Mutating a minibinder against a DNA repair methyltransferase

The target is methylated-DNA--protein-cysteine methyltransferase from a Chloroflexota bacterium.

Target sequence: MAWYDLLDCELGTLFVGGSGAGLHRVNFLRGEHALDDEVLSLEADTGEAAEQDSEAARPALEALAAYFGGASGAFDEPCALPLAPCGTPFQQRVWEQLRAIPTGSTRSYGEIAAAVGKPGAARAVGGAVGSNPISLIVPCHRVVASDGSIGGFASGLDRKRWLLAHEGVAGYAA

Starting minibinder: MKYEEKLPKEVLDFLEKQAQKDLEETKEFFPDADERQYKFLLQIYIFNIFERLIENGKNPKDYQ

Here is the predicted structure of the unmutated complex.
């Protein structure tokens, strides 16, 4: 049985979902159908029916609450939460590189492309970064453009600016 | 941001066309993706193009 719960925070409501394999999804809810869409995605990722289960979600909810409460490095390696993001081998390699970016630091899309052995693939890296299913814990918000511009963020640039400022990164606050 | 919800159809069509081009040019990096995953990637490319244009202060119509 896949499980999910919701967490209210400074940036809105987070969907948090997983299974026996670990945490699969952490995403901000945006729009009228966002919860239903996240539940369907969790069921597609796991091949299991999903139900709301606060007990199963508790370790992830506590870690996320600590992050918003000031422990901005709470997800830096080593992290106790088992993660099970679904994706292609390229996506998985990119997401592994994202996890290596320390709190307070950023990387460019080109730097990530080089780190995964595909220099020149920055646009494909942008696709992989943007498709990250586990926001915050896999820190896609720490990837910026090589010219210093903020780049994209599927949950909105206001949230990206907030997260970077929360983590002590200067230069992106509104 | 609210403005992304109110884009003219011409701008949405442009963004989708450019995102489809990006998807086709990067498809080799996602060889095992199913149709659901490709639809999601298309949405991500749309967002990436849109956010980049807005951050640079450009009207997406200026690229048509």
């Amino acid at each position: 049985m896949a499980w999910y719960d919701l967490l209210d925070c400074e940036l809105g409501t987070l969907f948090v979902g997983g299974s026996g394999a670990g945490l699969h999804r952490v995403n901000f809810l945006r729009g009228e159908h966002a919860l239903d869409d996240e539940v369907l995605s969790l069921e597609a990722d796991t091949g299991e029916a999903a139900e709301q289960d606060s007990e199963a979600a508790r370790p992830a909810l506590e870690a996320l609450a600590a992050y918003f409460g000031g422990a901005s490095g709470a997800f830096d390696e080593p992290c106790a939460l088992p993660l099970a993001p679904c994706g292609t081998p390229f996506q998985q390699r990119v997401w592994e590189q994202l996890r290596a970016i320390p709190t307070g630091s950023t990387r460019s899309y080109g730097e990530i492309a080089a780190a995964v052995g595909k220099p020149g693939a920055a646009r494909a890296v942008g696709g992989a970064v943007g498709s990250n299913p586990i926001s915050l814990i896999v820190p896609c918000h720490r990837v910026v453009a090589s010219d210093g511009s903020i780049g994209g963020f599927a949950s909105g640039l206001d949230r990206k600016r907030w997260l970077l400022a929360h983590e002590g990164v200067a230069g992106y606050a509104a | 941001m609210k403005y992304e919800e109110k884009l003219p159809k011409e701008v949405l069509d442009f963004l989708e066309k450019q995102a489809q081009k990006d998807l086709e040019e990067t498809k080799e990096f996602f060889p095992d993706a199913d149709e659901r995953q490709y639809k999601f990637l298309l949405q991500i490319y749309i967002f990436n193009i849109f956010e980049r244009l807005i951050e640079n202060g450009k009207n997406p119509k200026d690229y048509q």

All structures and outcomes here come from a structure prediction model, and none has been tested experimentally.

1. What happens when the binder's glutamate 25 goes to arginine, phenylalanine 30 to tyrosine, alanine 33 to glutamate and glutamate 51 to glutamine? The calculation strongly disfavors the set and finds no reliable binding pose. In the starting design, Glu25 forms a salt bridge with the target's Arg123, so arginine there could turn attraction into repulsion. Tyrosine also adds a hydroxyl where Phe30 rests against the target's Thr88, Phe90 and Gln91. The starting sequence remains the working design.

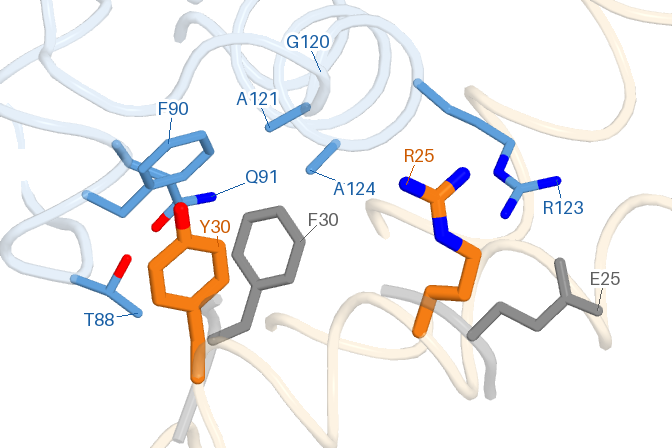
Phenylalanine 30 to tyrosine and glutamate 25 to arginine, overlaid on the earlier pose near the target's Phe90 and Arg123, with old side chains gray, new ones orange and target residues blue. Each close-up shows one of several predicted models, with close polar atoms joined by dashes; some don't hold up in repeat predictions, and the text doesn't count them.

2. How does the binder fare with arginine 36 to lysine and glutamate 55 to lysine, both in its second helix? It is predicted to bind much worse. Arg36 packs against the target's Ala44 and pairs with Asp45, whereas lysine, though still positive, only grazes Ser41. Lys55 loses the hydrogen bond that Glu55 makes to the backbone of the target's Ile150. These losses probably outweigh a new contact between the binder's Phe47 and the target's Gly152.

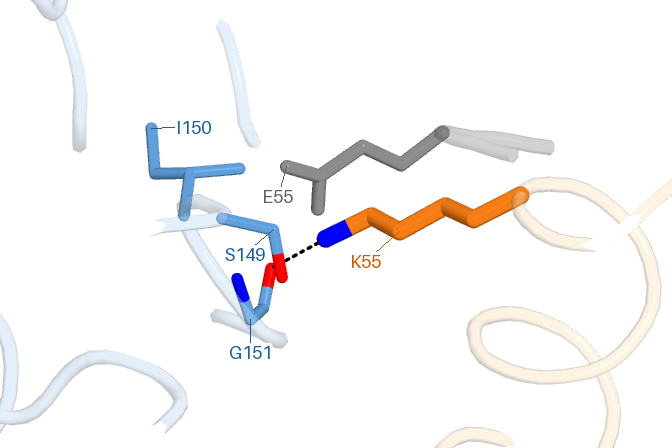
Glutamate 55 to lysine, beside the target's Ser149, Ile150 and Gly151.

3. What about glutamine 37 to methionine, leucine 41 to methionine, tyrosine 45 to phenylalanine and glutamate 55 to leucine? This variant is disfavored by the calculation. Met41 and Phe45 still lie against the target's Gly127, Met37 is peripheral, and the binder's Phe30 gains contact with the target's Ala124. The clearest loss is at Leu55, which no longer packs on the target's Ser149 and has no polar group for the backbone hydrogen bond.

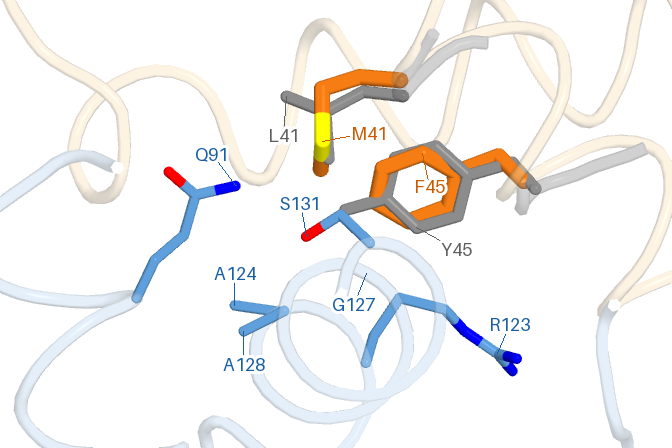
Leucine 41 to methionine and tyrosine 45 to phenylalanine, around the target's Gly127.

4. What follows from phenylalanine 29 to tyrosine, isoleucine 44 to leucine, tyrosine 45 to histidine and glutamate 51 to glutamine? Predicted binding is far worse, and the complex is uncertain. Phe29, in the first helix, nestles among the target's Phe90, Lys118, Ala121 and Ala124, while Ile44 covers Gly127, Gly130 and Ser131. Such close fits may leave little room for an added hydroxyl or different branching.

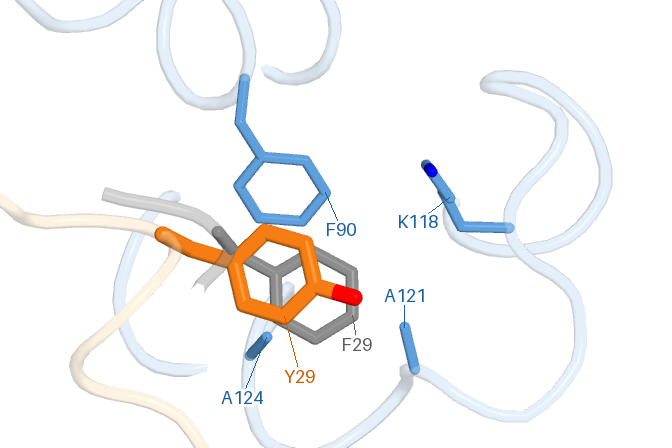
Phenylalanine 29 to tyrosine, among the target's Phe90, Lys118, Ala121 and Ala124.

5. Where do phenylalanine 29 to glutamine, phenylalanine 50 to glutamate, glutamate 51 to glutamine and glutamate 55 to lysine lead? They are heavily disfavored, with no trustworthy placement of the binder. Glutamine puts a polar amide in the largely nonpolar site of Phe29. Phe50 has no consistent contact with the target, so any harm from a charge there might act through the binder's own fold.

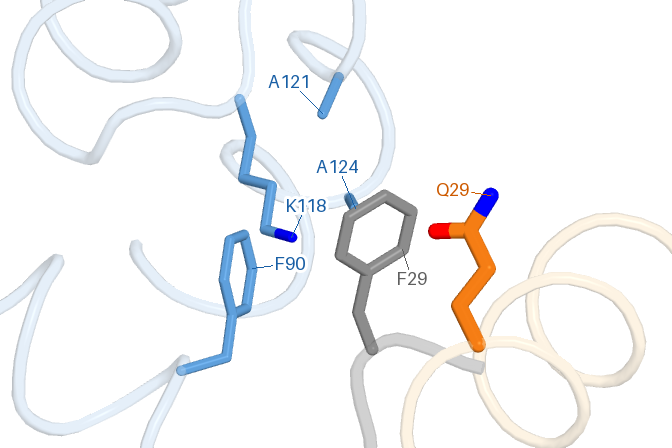
Phenylalanine 29 to glutamine, overlaid on the earlier pose near the target's Phe90 and Ala121.

6. What comes of alanine 33 to glycine, leucine 41 to valine, tyrosine 45 to arginine and glutamate 51 to tyrosine? The binder is predicted to bind much worse and cannot be docked with confidence. Leu41 and Tyr45 both cover the target's Gly127, where the lack of a side chain exposes the helix backbone. Valine may be too short to reach it, and arginine brings positive charge toward the helix that carries the target's Arg123.

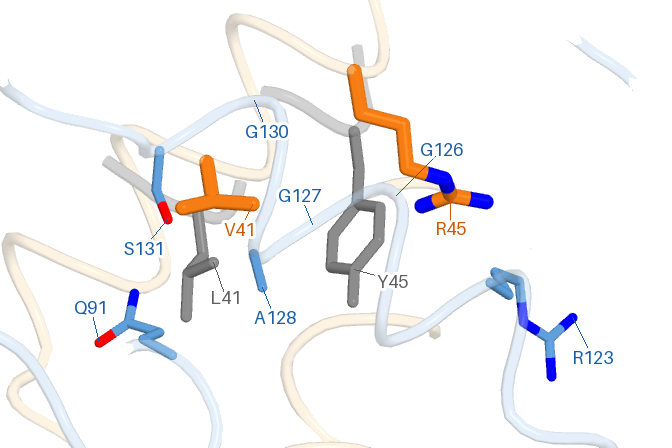
Tyrosine 45 to arginine and leucine 41 to valine, overlaid on the earlier pose by the target's Arg123 and Gly127.

7. What is the effect of glutamate 4 to glutamine, threonine 26 to tryptophan, isoleucine 44 to serine and tyrosine 45 to glutamine? The calculation comes down hard against them, leaving the pose unresolved. Thr26 fits against the target's Arg123 and Ala124, where tryptophan may be too bulky. Ser44 and Gln45 would also replace much of the hydrophobic cover over the target's Gly127 with polar groups.

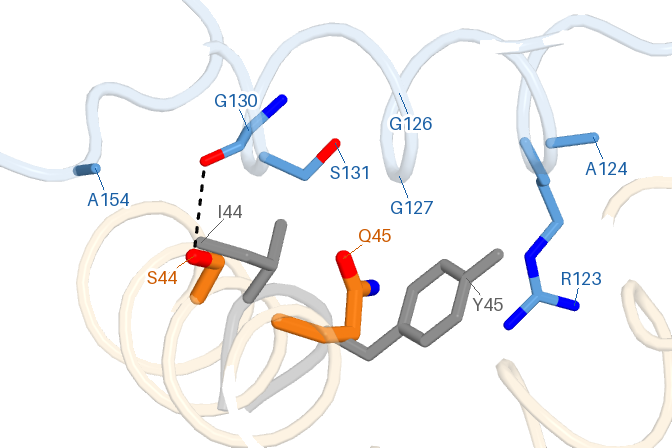
Isoleucine 44 to serine and tyrosine 45 to glutamine, near the target's Gly127, Gly130 and Ser131.

8. How do leucine 41 to valine and glutamate 55 to alanine work together? Predicted binding drops sharply, and no dependable complex emerges. Both shorten a side chain that reaches the target. Alanine cannot reproduce the hydrogen bond from Glu55 to the target's Ile150, and valine has less reach and favors helices less than leucine does. Either could be responsible.

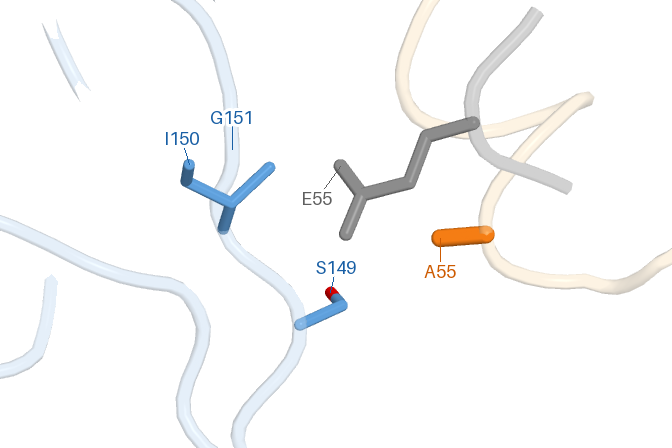
Glutamate 55 to alanine, next to the target's Ser149, Ile150 and Gly151.

9. What if aspartate 22 goes to asparagine, phenylalanine 29 to leucine, glutamine 37 to serine and phenylalanine 47 to tyrosine? The variant is strongly disfavored, its position on the target unclear. Asparagine keeps the shape of Asp22 but lacks the charge for its salt bridge with the target's Arg123. Leu29 stays hydrophobic without the broad ring, and Tyr47 adds a hydroxyl where Phe47 meets the target's Ala154.

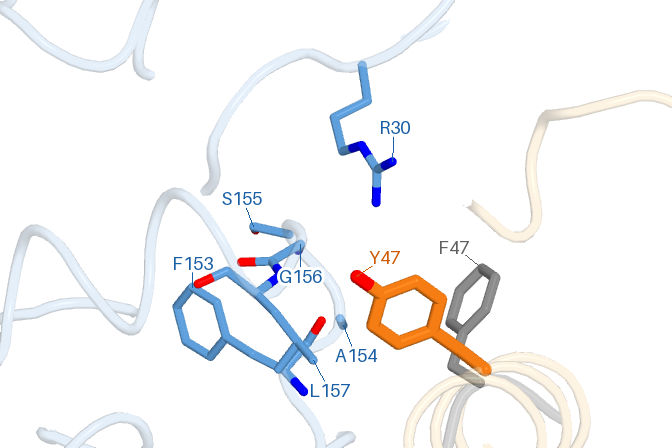
Phenylalanine 47 to tyrosine, overlaid on the earlier pose near the target's Phe153 and Ala154.

10. What do phenylalanine 29 to proline and isoleucine 44 to valine do? Together they are predicted to bind far worse, without a convincing pose. Proline removes the ring that meets the target's Phe90 and, lacking a backbone NH, may distort the first helix. Valine only trims one carbon from the side chain over the target's Gly127 and Gly130, so proline is the likelier cause.

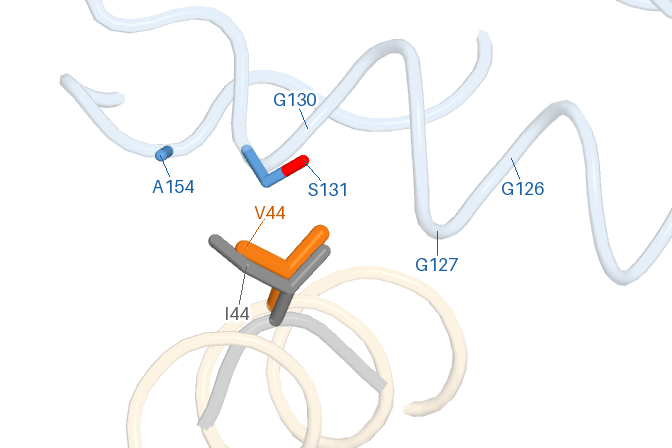
Isoleucine 44 to valine, overlaid on the earlier pose by the target's Gly127, Gly130 and Ser131.

11. How does the calculation treat glutamate 4 to tyrosine, glutamate 25 to serine, phenylalanine 29 to lysine and glutamate 55 to lysine? It disfavors them by a wide margin and settles on no clear arrangement. Ser25 cannot form a salt bridge with the target's Arg123, and Lys29 would put a positive charge beside the target's Lys118. The binder also loses acidic Glu55, making several points of attachment vulnerable at once.

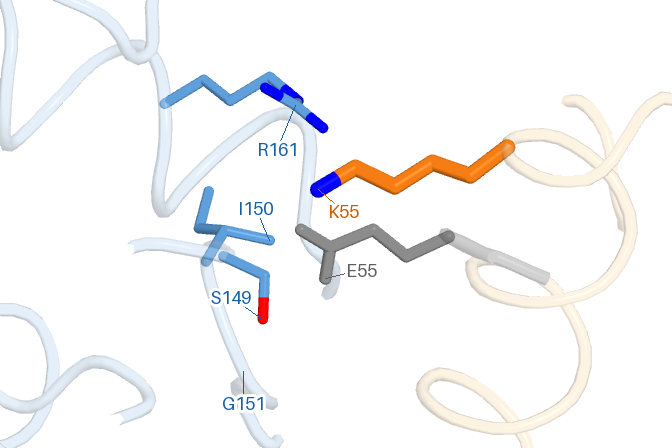
Glutamate 55 to lysine, with the target's Ser149, Ile150, Gly151 and Arg161.

12. What results from tyrosine 45 to aspartate and glutamate 51 to isoleucine? The pair is predicted to bind much worse, and the docking becomes unreliable. Aspartate offers a short, charged group where a ring lies over the target's Gly127. Isoleucine might seem suited to the target's Gly152 and Leu157, the neighbors of Glu51, but its own effect cannot be separated.

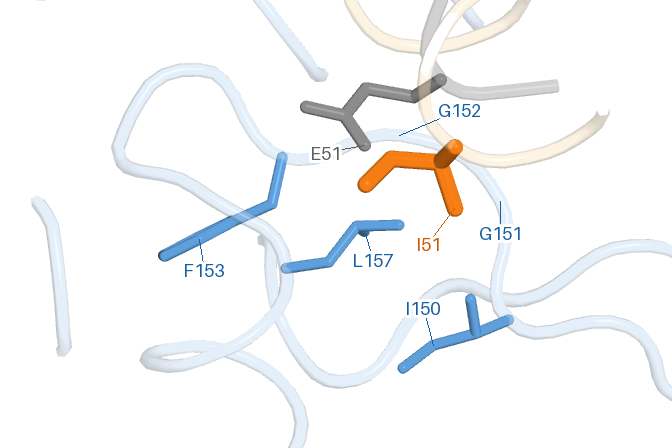
Glutamate 51 to isoleucine, overlaid on the earlier pose near the target's Gly152 and Leu157.

13. What about aspartate 22 to asparagine with phenylalanine 29 to threonine? The calculation strongly disfavors this pair, giving no credible binding mode. Both mutations fall on the first helix, one removing a charge that pairs with the target's Arg123 and the other leaving a small side chain where the ring meets Phe90. That helix plausibly loses much of its grip.

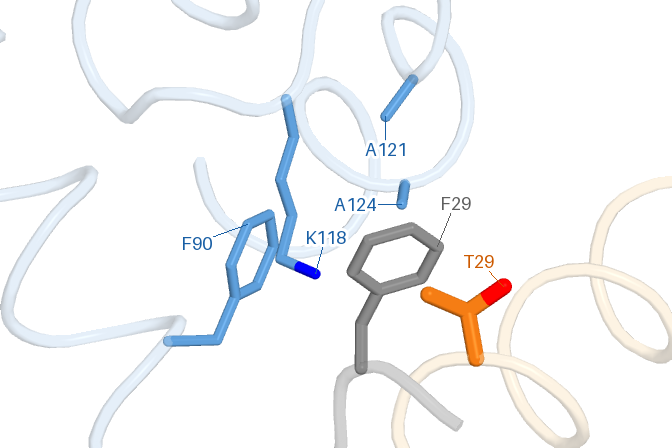
Phenylalanine 29 to threonine, among the target's Phe90, Lys118, Ala121 and Ala124.

14. What happens when phenylalanine 29 to proline and isoleucine 44 to valine are joined by glutamate 55 to glutamine and asparagine 59 to aspartate? Predicted binding is far below that of the working design, and the pose is in doubt. The additions do not rescue the pair from trial 10. Gln55 could still form hydrogen bonds, but neither it nor Asp59, at a loop position with no lasting target contact, replaces the missing ring.

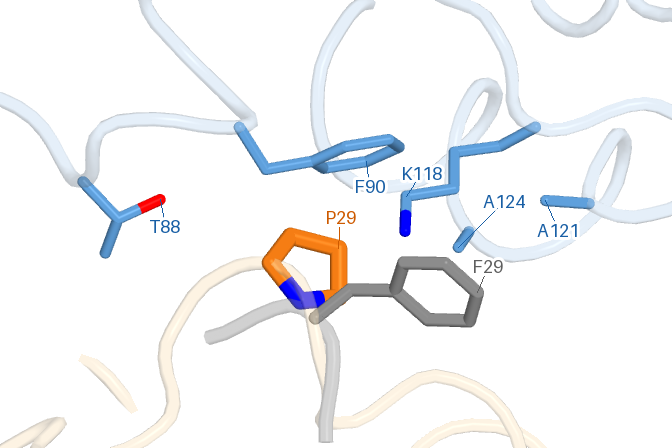
Phenylalanine 29 to proline, overlaid on the earlier pose beside the target's Thr88 and Phe90.

15. How does the binder respond to aspartate 22 to tryptophan, arginine 36 to lysine, tyrosine 45 to tryptophan and arginine 52 to leucine? It is heavily disfavored, with no well-defined complex. Trp22 gives up the salt bridge to the target's Arg123, and Lys36 may miss the target's Asp45, as in trial 2. Trp45 remains aromatic but could crowd the surface around the target's Gly127.

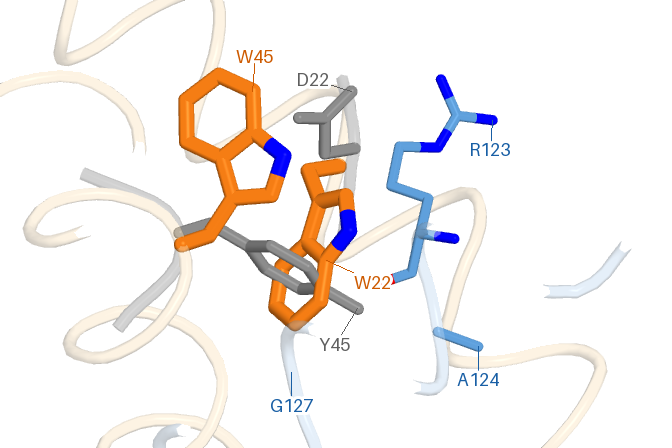
Tyrosine 45 to tryptophan and aspartate 22 to tryptophan, overlaid on the earlier pose near the target's Arg123 and Gly127.

16. What comes of isoleucine 44 to valine, phenylalanine 47 to methionine, glutamate 51 to asparagine and lysine 58 to phenylalanine? This variant is predicted to bind better and becomes the working design, with all four mutations. Val44 keeps isoleucine's contacts with the target's Gly127, Gly130 and Ser131, which supports blaming proline in trials 10 and 14. Asn51 still meets the target's Gly152 and Leu157, Met47 trades packing on Ala154 for a light touch on Phe153, and Phe58 makes no regular contact. The binder's Phe30 now also reaches the target's Ala124. Smaller side chains may let the binder sit more snugly, but no single mutation can take the credit.

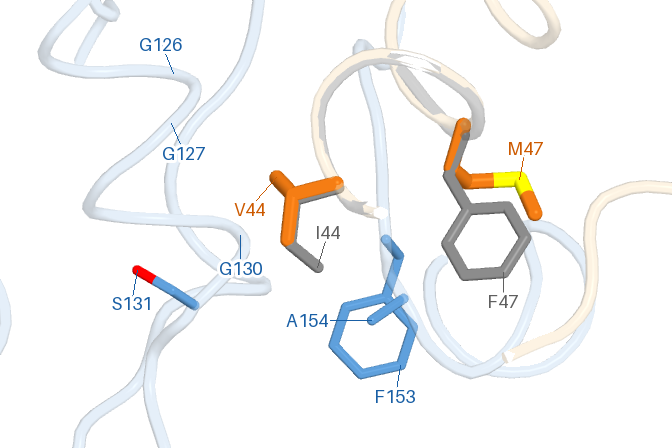
Isoleucine 44 to valine and phenylalanine 47 to methionine, by the target's Gly127, Gly130, Phe153 and Ala154.

17. What do alanine 33 to valine and phenylalanine 40 to histidine do to this working design? The calculation favors them, and both are carried forward. His40 lies against the target's Ser131 as phenylalanine did, and its polar ring may suit a serine neighbor better. Val33, like alanine, only brushes the target's Thr88. Nearby, however, the binder's Phe29 gains a backbone hydrogen bond with Thr88, and Phe30 and Pro31 pack against it. A better-seated loop may outweigh the contacts lost by Leu41 with the target's Gly127 and by Asn51 with Leu157.

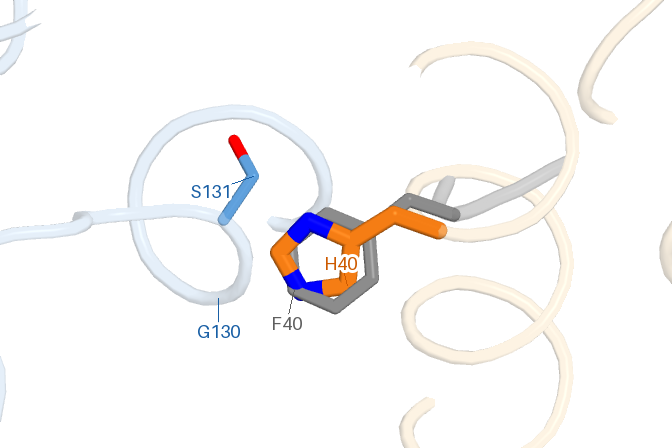
Phenylalanine 40 to histidine, beside the target's Gly130 and Ser131.

18. What is the effect of lysine 2 to glutamate and glutamine 37 to valine? Predicted binding is much worse, with no secure pose, and the working design stays as it is. Lys2 lies near the target's Arg30, so reversing its charge might have been expected to help, and Gln37 has no stable target contact. The contacts do not explain this result, though valine could unsettle the second helix.

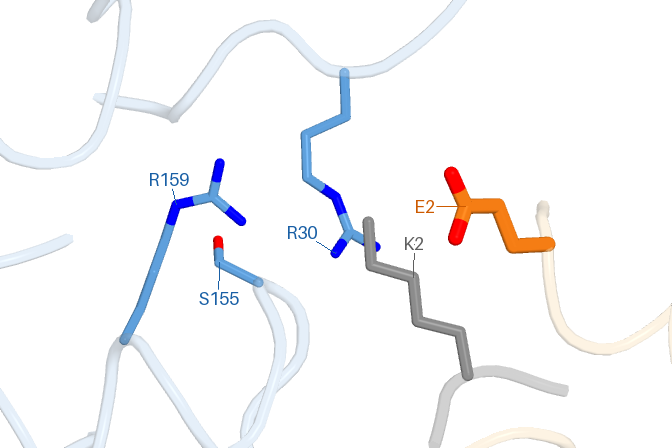
Lysine 2 to glutamate, overlaid on the earlier pose near the target's Arg30.

The best design overall comes from trial 17 and includes the mutations of trial 16. It has a confidently modelled interface and is predicted to bind far better than the starting design.

Final sequence: MKYEEKLPKEVLDFLEKQAQKDLEETKEFFPDVDERQYKHLLQVYIMNIFNRLIENGFNPKDYQ

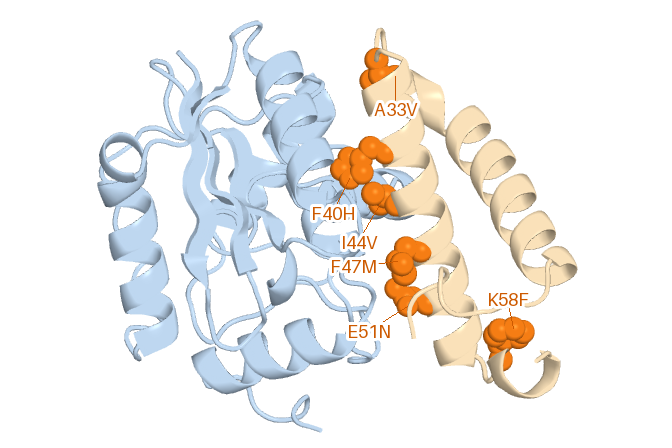
The final complex, with the target pale blue, the binder pale orange and side chains that differ from the start as orange spheres.

So what does this target want from a binder? Every trial combines mutations, so preferences at single positions are inferences. The predictions favor phenylalanines at binder positions 29 and 30, around the target's Phe90 and Ala124, with the adjoining loop against Thr88. They favor acidic residues at 22 and 25 to pair with the target's Arg123, and a compact Thr26 beside them.

Along the second helix, the favored design has a small, branched hydrophobic residue at 44 and tyrosine at 45 over the target's Gly127, with histidine at 40 against Ser131. Its Arg36 pairs with the target's Asp45, and Asn51 rests on Gly152. Asn48, never mutated, and Glu55 hydrogen-bond to the target's backbone, at Gly126 and now Gly151 respectively.

The calculations argue against removing those salt bridges or replacing Phe29, Tyr45 or Glu55, since every variant that does so is disfavored, even with similar side chains. The predicted gains come with those residues intact and mostly modest changes in size and polarity around them.